The target, a DNA-binding CsgD family transcriptional regulator from Sphingomonas (possibly just one domain of it), had this sequence: MSVHLTDREREVLGLVVDGLSSKQVAMALSISPRTVEGHIEHLRLKLGAANRCHMVFIATSLGLLKR

The starting binder was a 116-residue nanobody: QVQLVESGGGLVRTGGSLRLSCAASGSGVDIILAKWYRQAPGLQREWIATIYGSGAVEYASSVEGRFTGSRENEETVYLYLNNLEPEDTAVYYCEVTLRRTLNRYWGQGTQVTVSS

Co-folded model of the target and the binder:
Amino acid sequence: MSVHLTDREREVLGLVVDGLSSKQVAMALSISPRTVEGHIEHLRLKLGAANRCHMVFIATSLGLLKR
Amino acid sequence: QVQLVESGGGLVRTGGSLRLSCAASGSGVDIILAKWYRQAPGLQREWIATIYGSGAVEYASSVEGRFTGSRENEETVYLYLNNLEPEDTAVYYCEVTLRRTLNRYWGQGTQVTVSS
Repeated sequence: MSVHLTDREREVLGLVVDGLSSKQVAMALSISPRTVEGHIEHLRLKLGAANRCHMVFIATSLGLLKR
Repeated sequence: QVQLVESGGGLVRTGGSLRLSCAASGSGVDIILAKWYRQAPGLQREWIATIYGSGAVEYASSVEGRFTGSRENEETVYLYLNNLEPEDTAVYYCEVTLRRTLNRYWGQGTQVTVSS
């Protein structure tokens, strides 16, 4: 099974895994917090995560951010 | 491939000011997150400021009002240290996150020494 992330999804996921809030991610990427929340929702669905913590666990376990 | 260089430290008298610089070099660098830390002898490393890609800055209460962070461009951030006190004596470190890799990079630190 493979998961295909857009560039923006990868950026958001990386910062979320590093512990940033949606507001902090928005400040890092110069986008709105609403846009960040949209990306997080899409990420959760793509990863099959029940919540944000579960999403972080899945992303780390699958090595999605180490390139 | 990516090199991170901190600079701008030195010896300064109480009440003095310094500008620390944190510069990333390499292909396609774009700093989206820069965190400044310091470590004084015998103490644990202390977070002092976070500079975001937008230019927004968050500060630890211990330095708020005296230190100012700024993002010069995609490759370089600064930390301005004002009204320095002997207690600010430490090695100052910069950790950056780059957009392309999302990896974190640390420099080797720059020494700040504040004499009375």

The site comprised helical target residues, including R8, R10, E11, L15, D18, Q24, M27 and A28, and loop residues such as L20, S30 and R67. The nanobody's CDR1 lay against L15, L20 and A28, its CDR2 against Q24, M27 and A28, and its CDR3 against R10 and E11. Numbering is sequential along each chain rather than by an antibody scheme. All structures and binding effects here were computed, not measured. Each candidate was made by mutating the incumbent, the best nanobody so far, and was judged against it.

I32L/R99M had lower predicted affinity than the starting design. In CDR1, leucine kept the contacts with target L15 and A28 and added L29, although binder L33 left target L20. In CDR3, methionine gave up the salt bridge to target E11 and only grazed that residue. Losing the charge pair may have cost more than was gained by removing a positive charge near target R8.

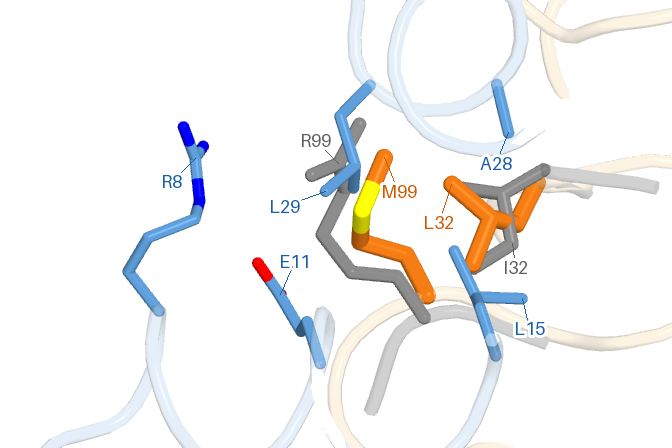
I32L/R99M near target R8, E11, L15 and A28, with old side chains in gray, new ones in orange and target residues in blue. Here and below, any dashes link polar atoms that lie close in one sampled model; the discussion ignores those that don't recur across predictions.

I32M/L33V/G53W was far inferior by the score, and the model could not place it reliably. Binder I32 and L33 had supplied the hydrophobic contacts of CDR1, while G53 in CDR2 had skimmed target M27, A28 and S30. Tryptophan may have been too large for a spot occupied by glycine.

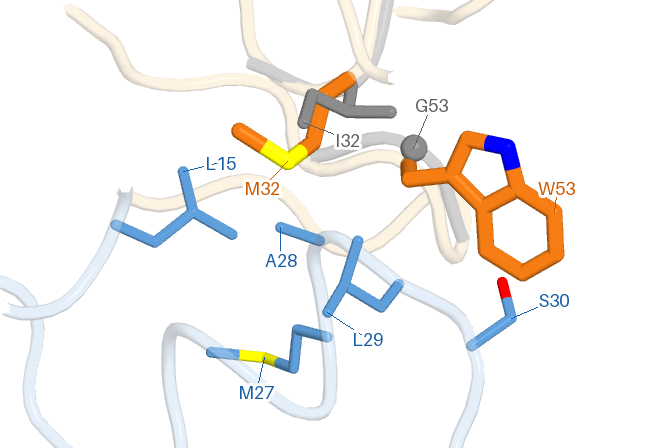
I32M and G53W laid onto the earlier pose, with target L15, M27, A28, L29 and S30.

Y52R, in CDR2, was much less likely to bind by the model, which found no dependable pose. The tyrosine had hydrogen-bonded to target Q24 and rested against Q24, M27 and A28. Arginine can donate hydrogen bonds, but its flexible, charged side chain was probably a poor substitute for a flat ring on this largely nonpolar patch.

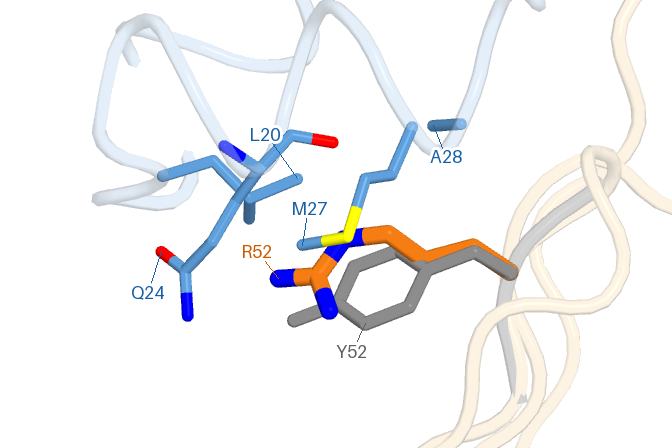
Y52R laid onto the earlier pose, with target L20, Q24, M27 and A28.

S54N/R99K/N103R raised predicted affinity and became the incumbent. In CDR2, asparagine kept the backbone-to-backbone hydrogen bond with target M27, lost serine's additional bond to that backbone, and reached target S30. K99 stayed against target E11 without the salt bridge, so that bridge was evidently not essential. R103 made a new contact with target R67, and binder R104 also came near that like charge. No single mutation could be credited.

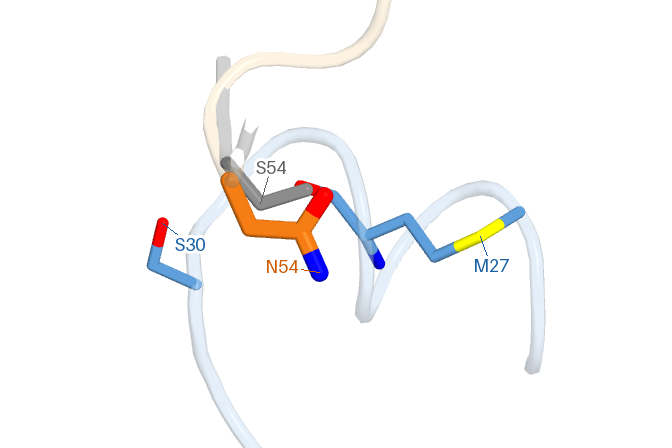
S54N beside target M27 and S30.

With Y52I/R100K, predicted affinity fell sharply and the binding mode became uncertain. Isoleucine offered neither the ring nor the hydroxyl that Y52 had presented to target Q24, M27 and A28. In CDR3, R100 had contributed a hydrogen bond from its backbone to target R10.

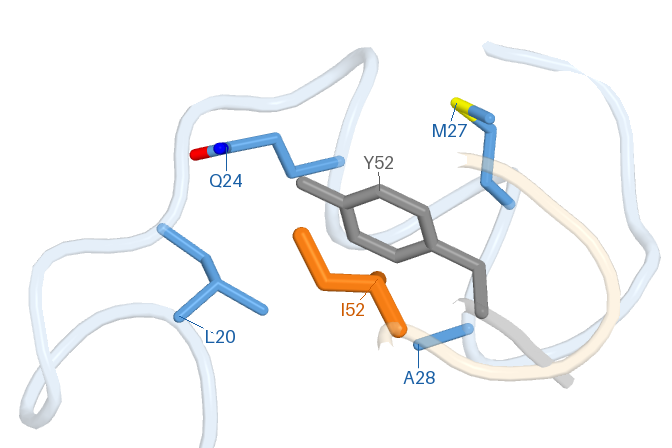
Y52I with target L20, Q24, M27 and A28.

R100K alone was about level with the incumbent by the score and was not kept. Lysine retained the charge but had no persistent contact with the target. The backbone bond to target R10 therefore seemed dispensable, which pointed to Y52I as the cause of the previous loss.

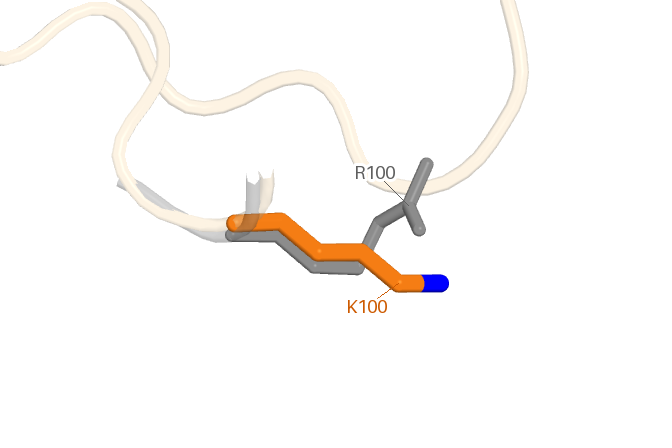
R100K, with no target residue close enough to be drawn.

L33I/Y52R/G53Y was far less likely to bind by the model, and no trustworthy complex emerged. It altered the binder residue touching target L20, crowded position 53 and again removed the tyrosine from target Q24, M27 and A28. Y52R had been enough for such a result in the starting design, so little could be learned about its companions.

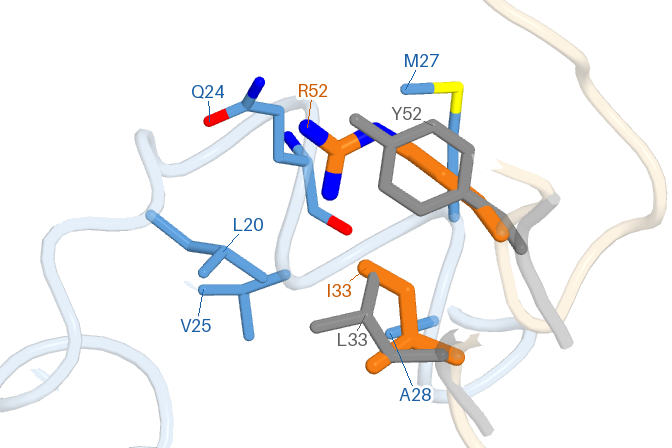
Y52R and L33I laid onto the earlier pose, with target L20, Q24, V25, M27 and A28.

G53Y by itself gave much lower predicted affinity. The new ring lay against target A28 and S30, which glycine had only brushed, and binder E58 formed a firmer hydrogen bond to target Q24. However, binder I32 lost its contact with A28. Added bulk here probably displaced a neighbor, or the loop needed backbone angles that glycine adopts most easily.

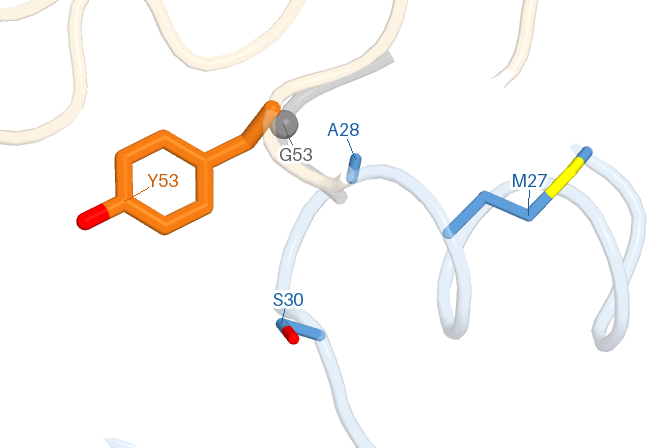
G53Y beside target M27, A28 and S30.

E58F, in CDR2, proved greatly inferior by the score and left the pose unresolved. The glutamate touched target Q24 and M27 only lightly in this incumbent, although it had hydrogen-bonded to Q24 in the starting design. Phenylalanine could not accept such a bond and may also have been too bulky.

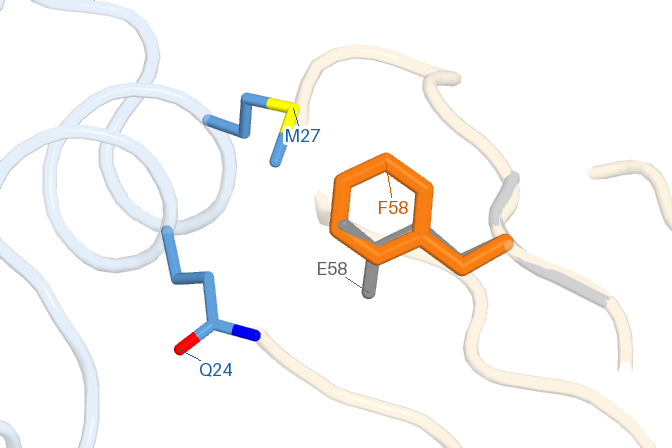
E58F laid onto the earlier pose, with target Q24 and M27.

For N54V/R100D, predicted affinity was far lower. Valine preserved asparagine's contacts with target M27 and S30, including the backbone bond, while aspartate lost the bond to target R10. Binder A56 also left M27, and binder L102 left R10. Since R100K had lost the same bond harmlessly, likelier causes were the charge reversal or the strain of a branched valine in the CDR2 turn.

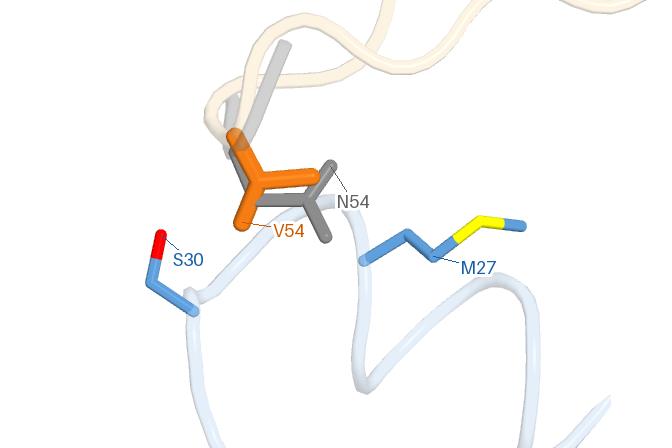
N54V beside target M27 and S30.

L98D/R103G, both in CDR3, was superior by the score and took over as incumbent. Position 98 had no lasting target contact as either leucine or aspartate, and glycine reduced the contact with target R67 to a light touch. The contacts did not explain the gain. Possibly a less positive loop sat more comfortably among the target's arginines, or glycine let it relax.

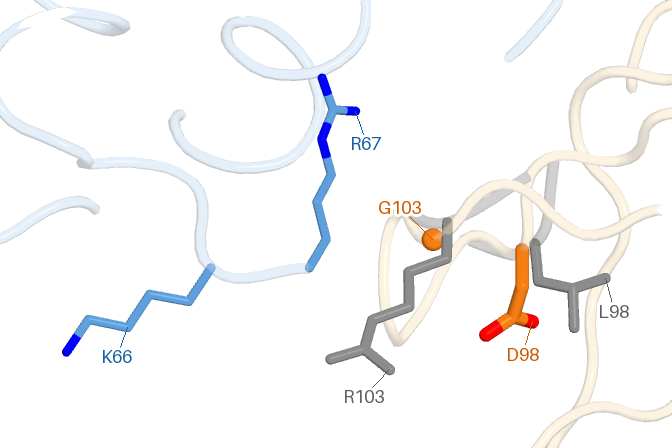
R103G and L98D with target K66 and R67.

The model rated E58A/R100V much less likely to bind. Binder E58 hydrogen-bonded to target Q24 in this incumbent, and alanine was too short to stay in contact. Valine kept the backbone bond to target R10. The lost Q24 bond was the visible change and agreed with the E58F result, though removing the charge at 100 might also have mattered.

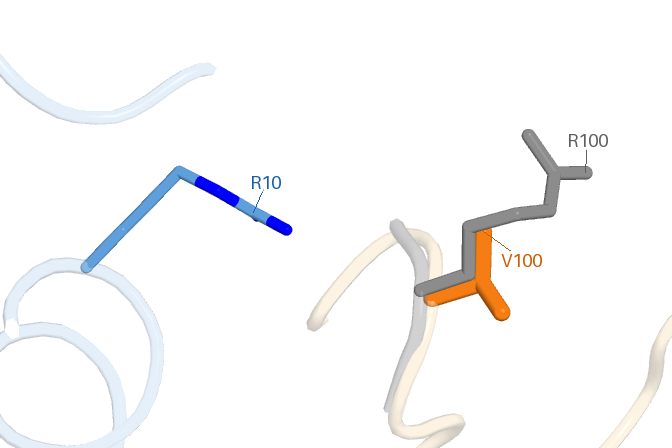
R100V beside target R10.

L33K/N54K dropped predicted affinity steeply, and the model could not settle on a pose. One lysine replaced the leucine against target L20, and the other replaced the asparagine against target M27 and S30. Either could have paid a penalty for bringing a charge onto mostly nonpolar surface.

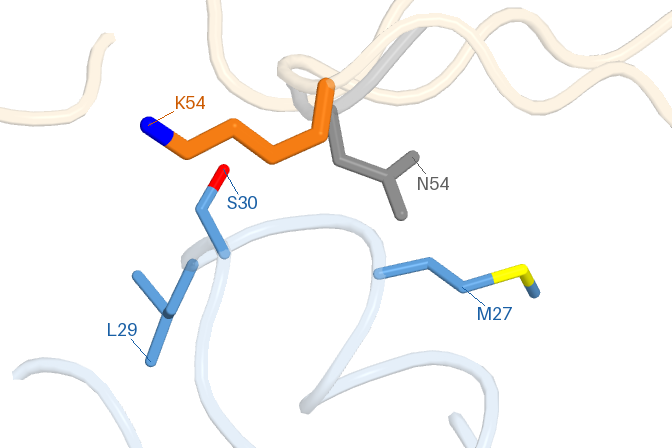
N54K laid onto the earlier pose, with target M27, L29 and S30.

L33V was more likely to bind by the model and became the incumbent. Where leucine had pressed against target L20, the smaller valine only grazed L15, L20 and A28. Meanwhile, binder R104 in CDR3 gained a salt bridge to target D18, so trimming this side chain may have let the nanobody seat differently. In hindsight, the loss with I32M/L33V/G53W probably came from the other mutations.

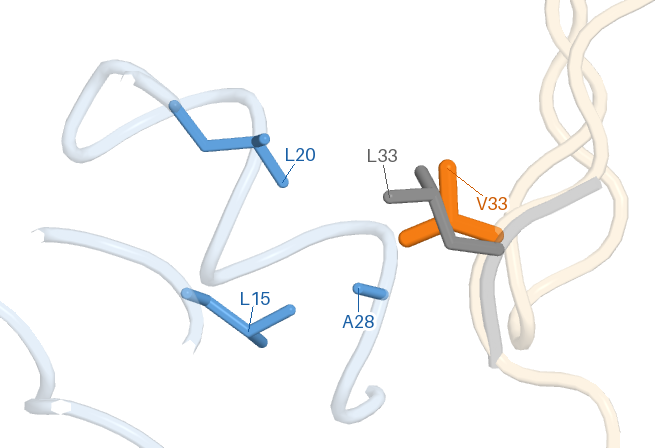
L33V with target L15, L20 and A28.

By the score, K99E/L102Y was far inferior, with no credible docked structure. Binder K99 had lain against target E11, so glutamate would bring like charges together, despite complementing nearby R8. Binder L102 had nestled against target R10 and E11, with its backbone now hydrogen-bonded to R67, and tyrosine may not have fitted there.

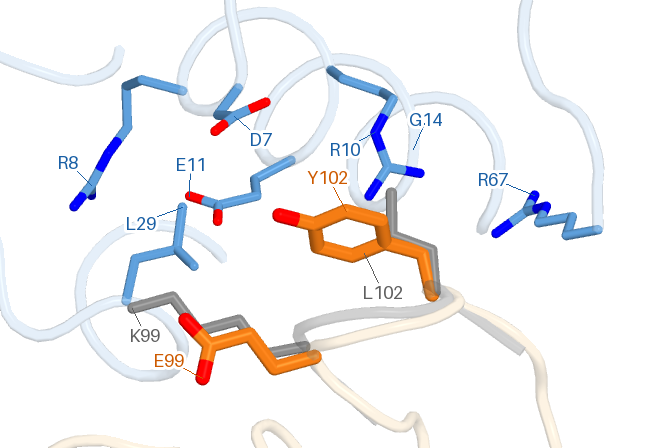
L102Y and K99E laid onto the earlier pose, with target residues including R8, R10, E11, G14 and R67.

V33I/R100K/T101D lowered predicted affinity. Isoleucine made firmer contact with target A28, K100 again lacked the bond to target R10, and D101 lost threonine's faint contacts with target R10, K66 and R67. Elsewhere, the bond from binder E58 to target Q24 disappeared, binder L102 shifted from R10 toward G14, and binder R104 loosened against D18. R100K had been neutral earlier, so suspicion fell on the extra bulk at 33 or the acid at 101.

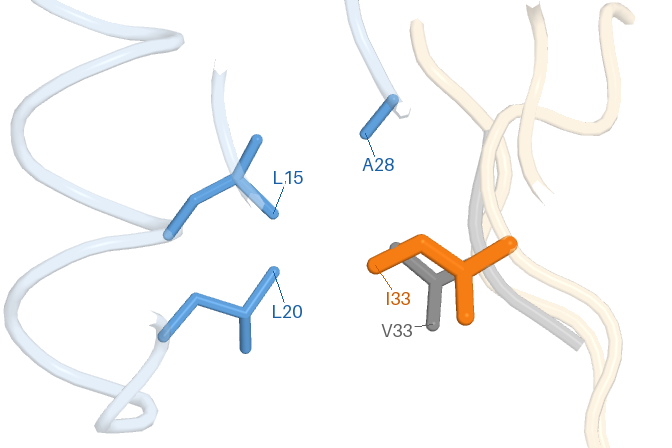
V33I with target L15, L20 and A28.

Y52G/G53L/L102M had far lower predicted affinity and could not be positioned with any certainty. It stripped the ring from target Q24, M27 and A28, enlarged position 53, and changed the leucine against target R10 and E11. The first two mutations resembled earlier costly ones, so the effect of methionine remained unknown.

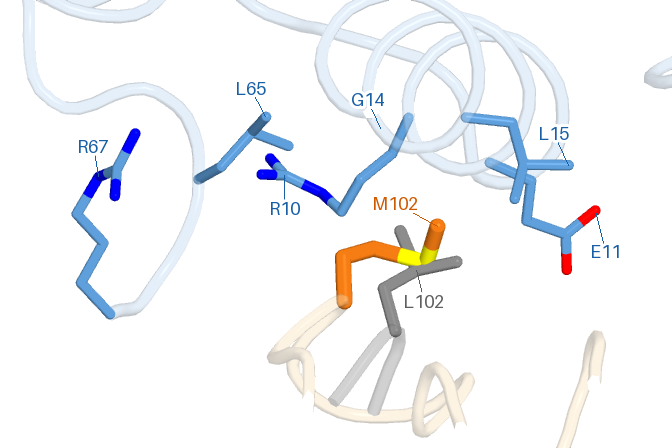
L102M with target R10, E11, G14, L15, L65 and R67.

The best design overall carried L33V/S54N/L98D/R99K/N103G relative to the start. It was far superior to the starting nanobody by the score, and its interface was modelled with confidence.

Final sequence: QVQLVESGGGLVRTGGSLRLSCAASGSGVDIIVAKWYRQAPGLQREWIATIYGNGAVEYASSVEGRFTGSRENEETVYLYLNNLEPEDTAVYYCEVTDKRTLGRYWGQGTQVTVSS

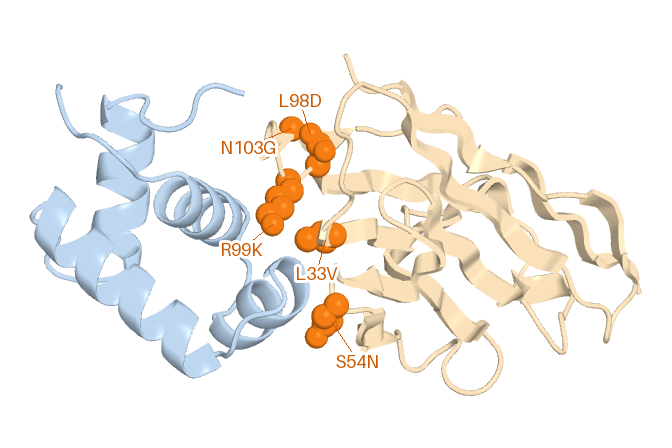
The whole final complex, with the target in pale blue, the binder in pale orange and side chains that differ from the start as orange spheres.

For this target, the predictions favored a CDR2 fitted closely to target Q24, M27 and A28. That meant tyrosine at binder position 52 for its ring and hydroxyl, glycine at 53, and glutamate at 58 to hydrogen-bond with Q24. A small polar residue suited 54, where the backbone bonded to M27, with A56 alongside. In CDR1, they favored keeping I32 against target L15 and A28, with a compact valine at 33.

In CDR3, the favored design had a positive residue at 99 beside target E11, leucine at 102 against R10 and E11, and R104 paired with D18. Position 100 accepted arginine or lysine, while D98 and G103 helped as a pair. The clearest things to avoid, by the model, were replacing Y52 and adding bulk at 53 or 58. Lysines at 33 and 54 and acids at 99 to 101 also fared poorly, but were seen only alongside other mutations.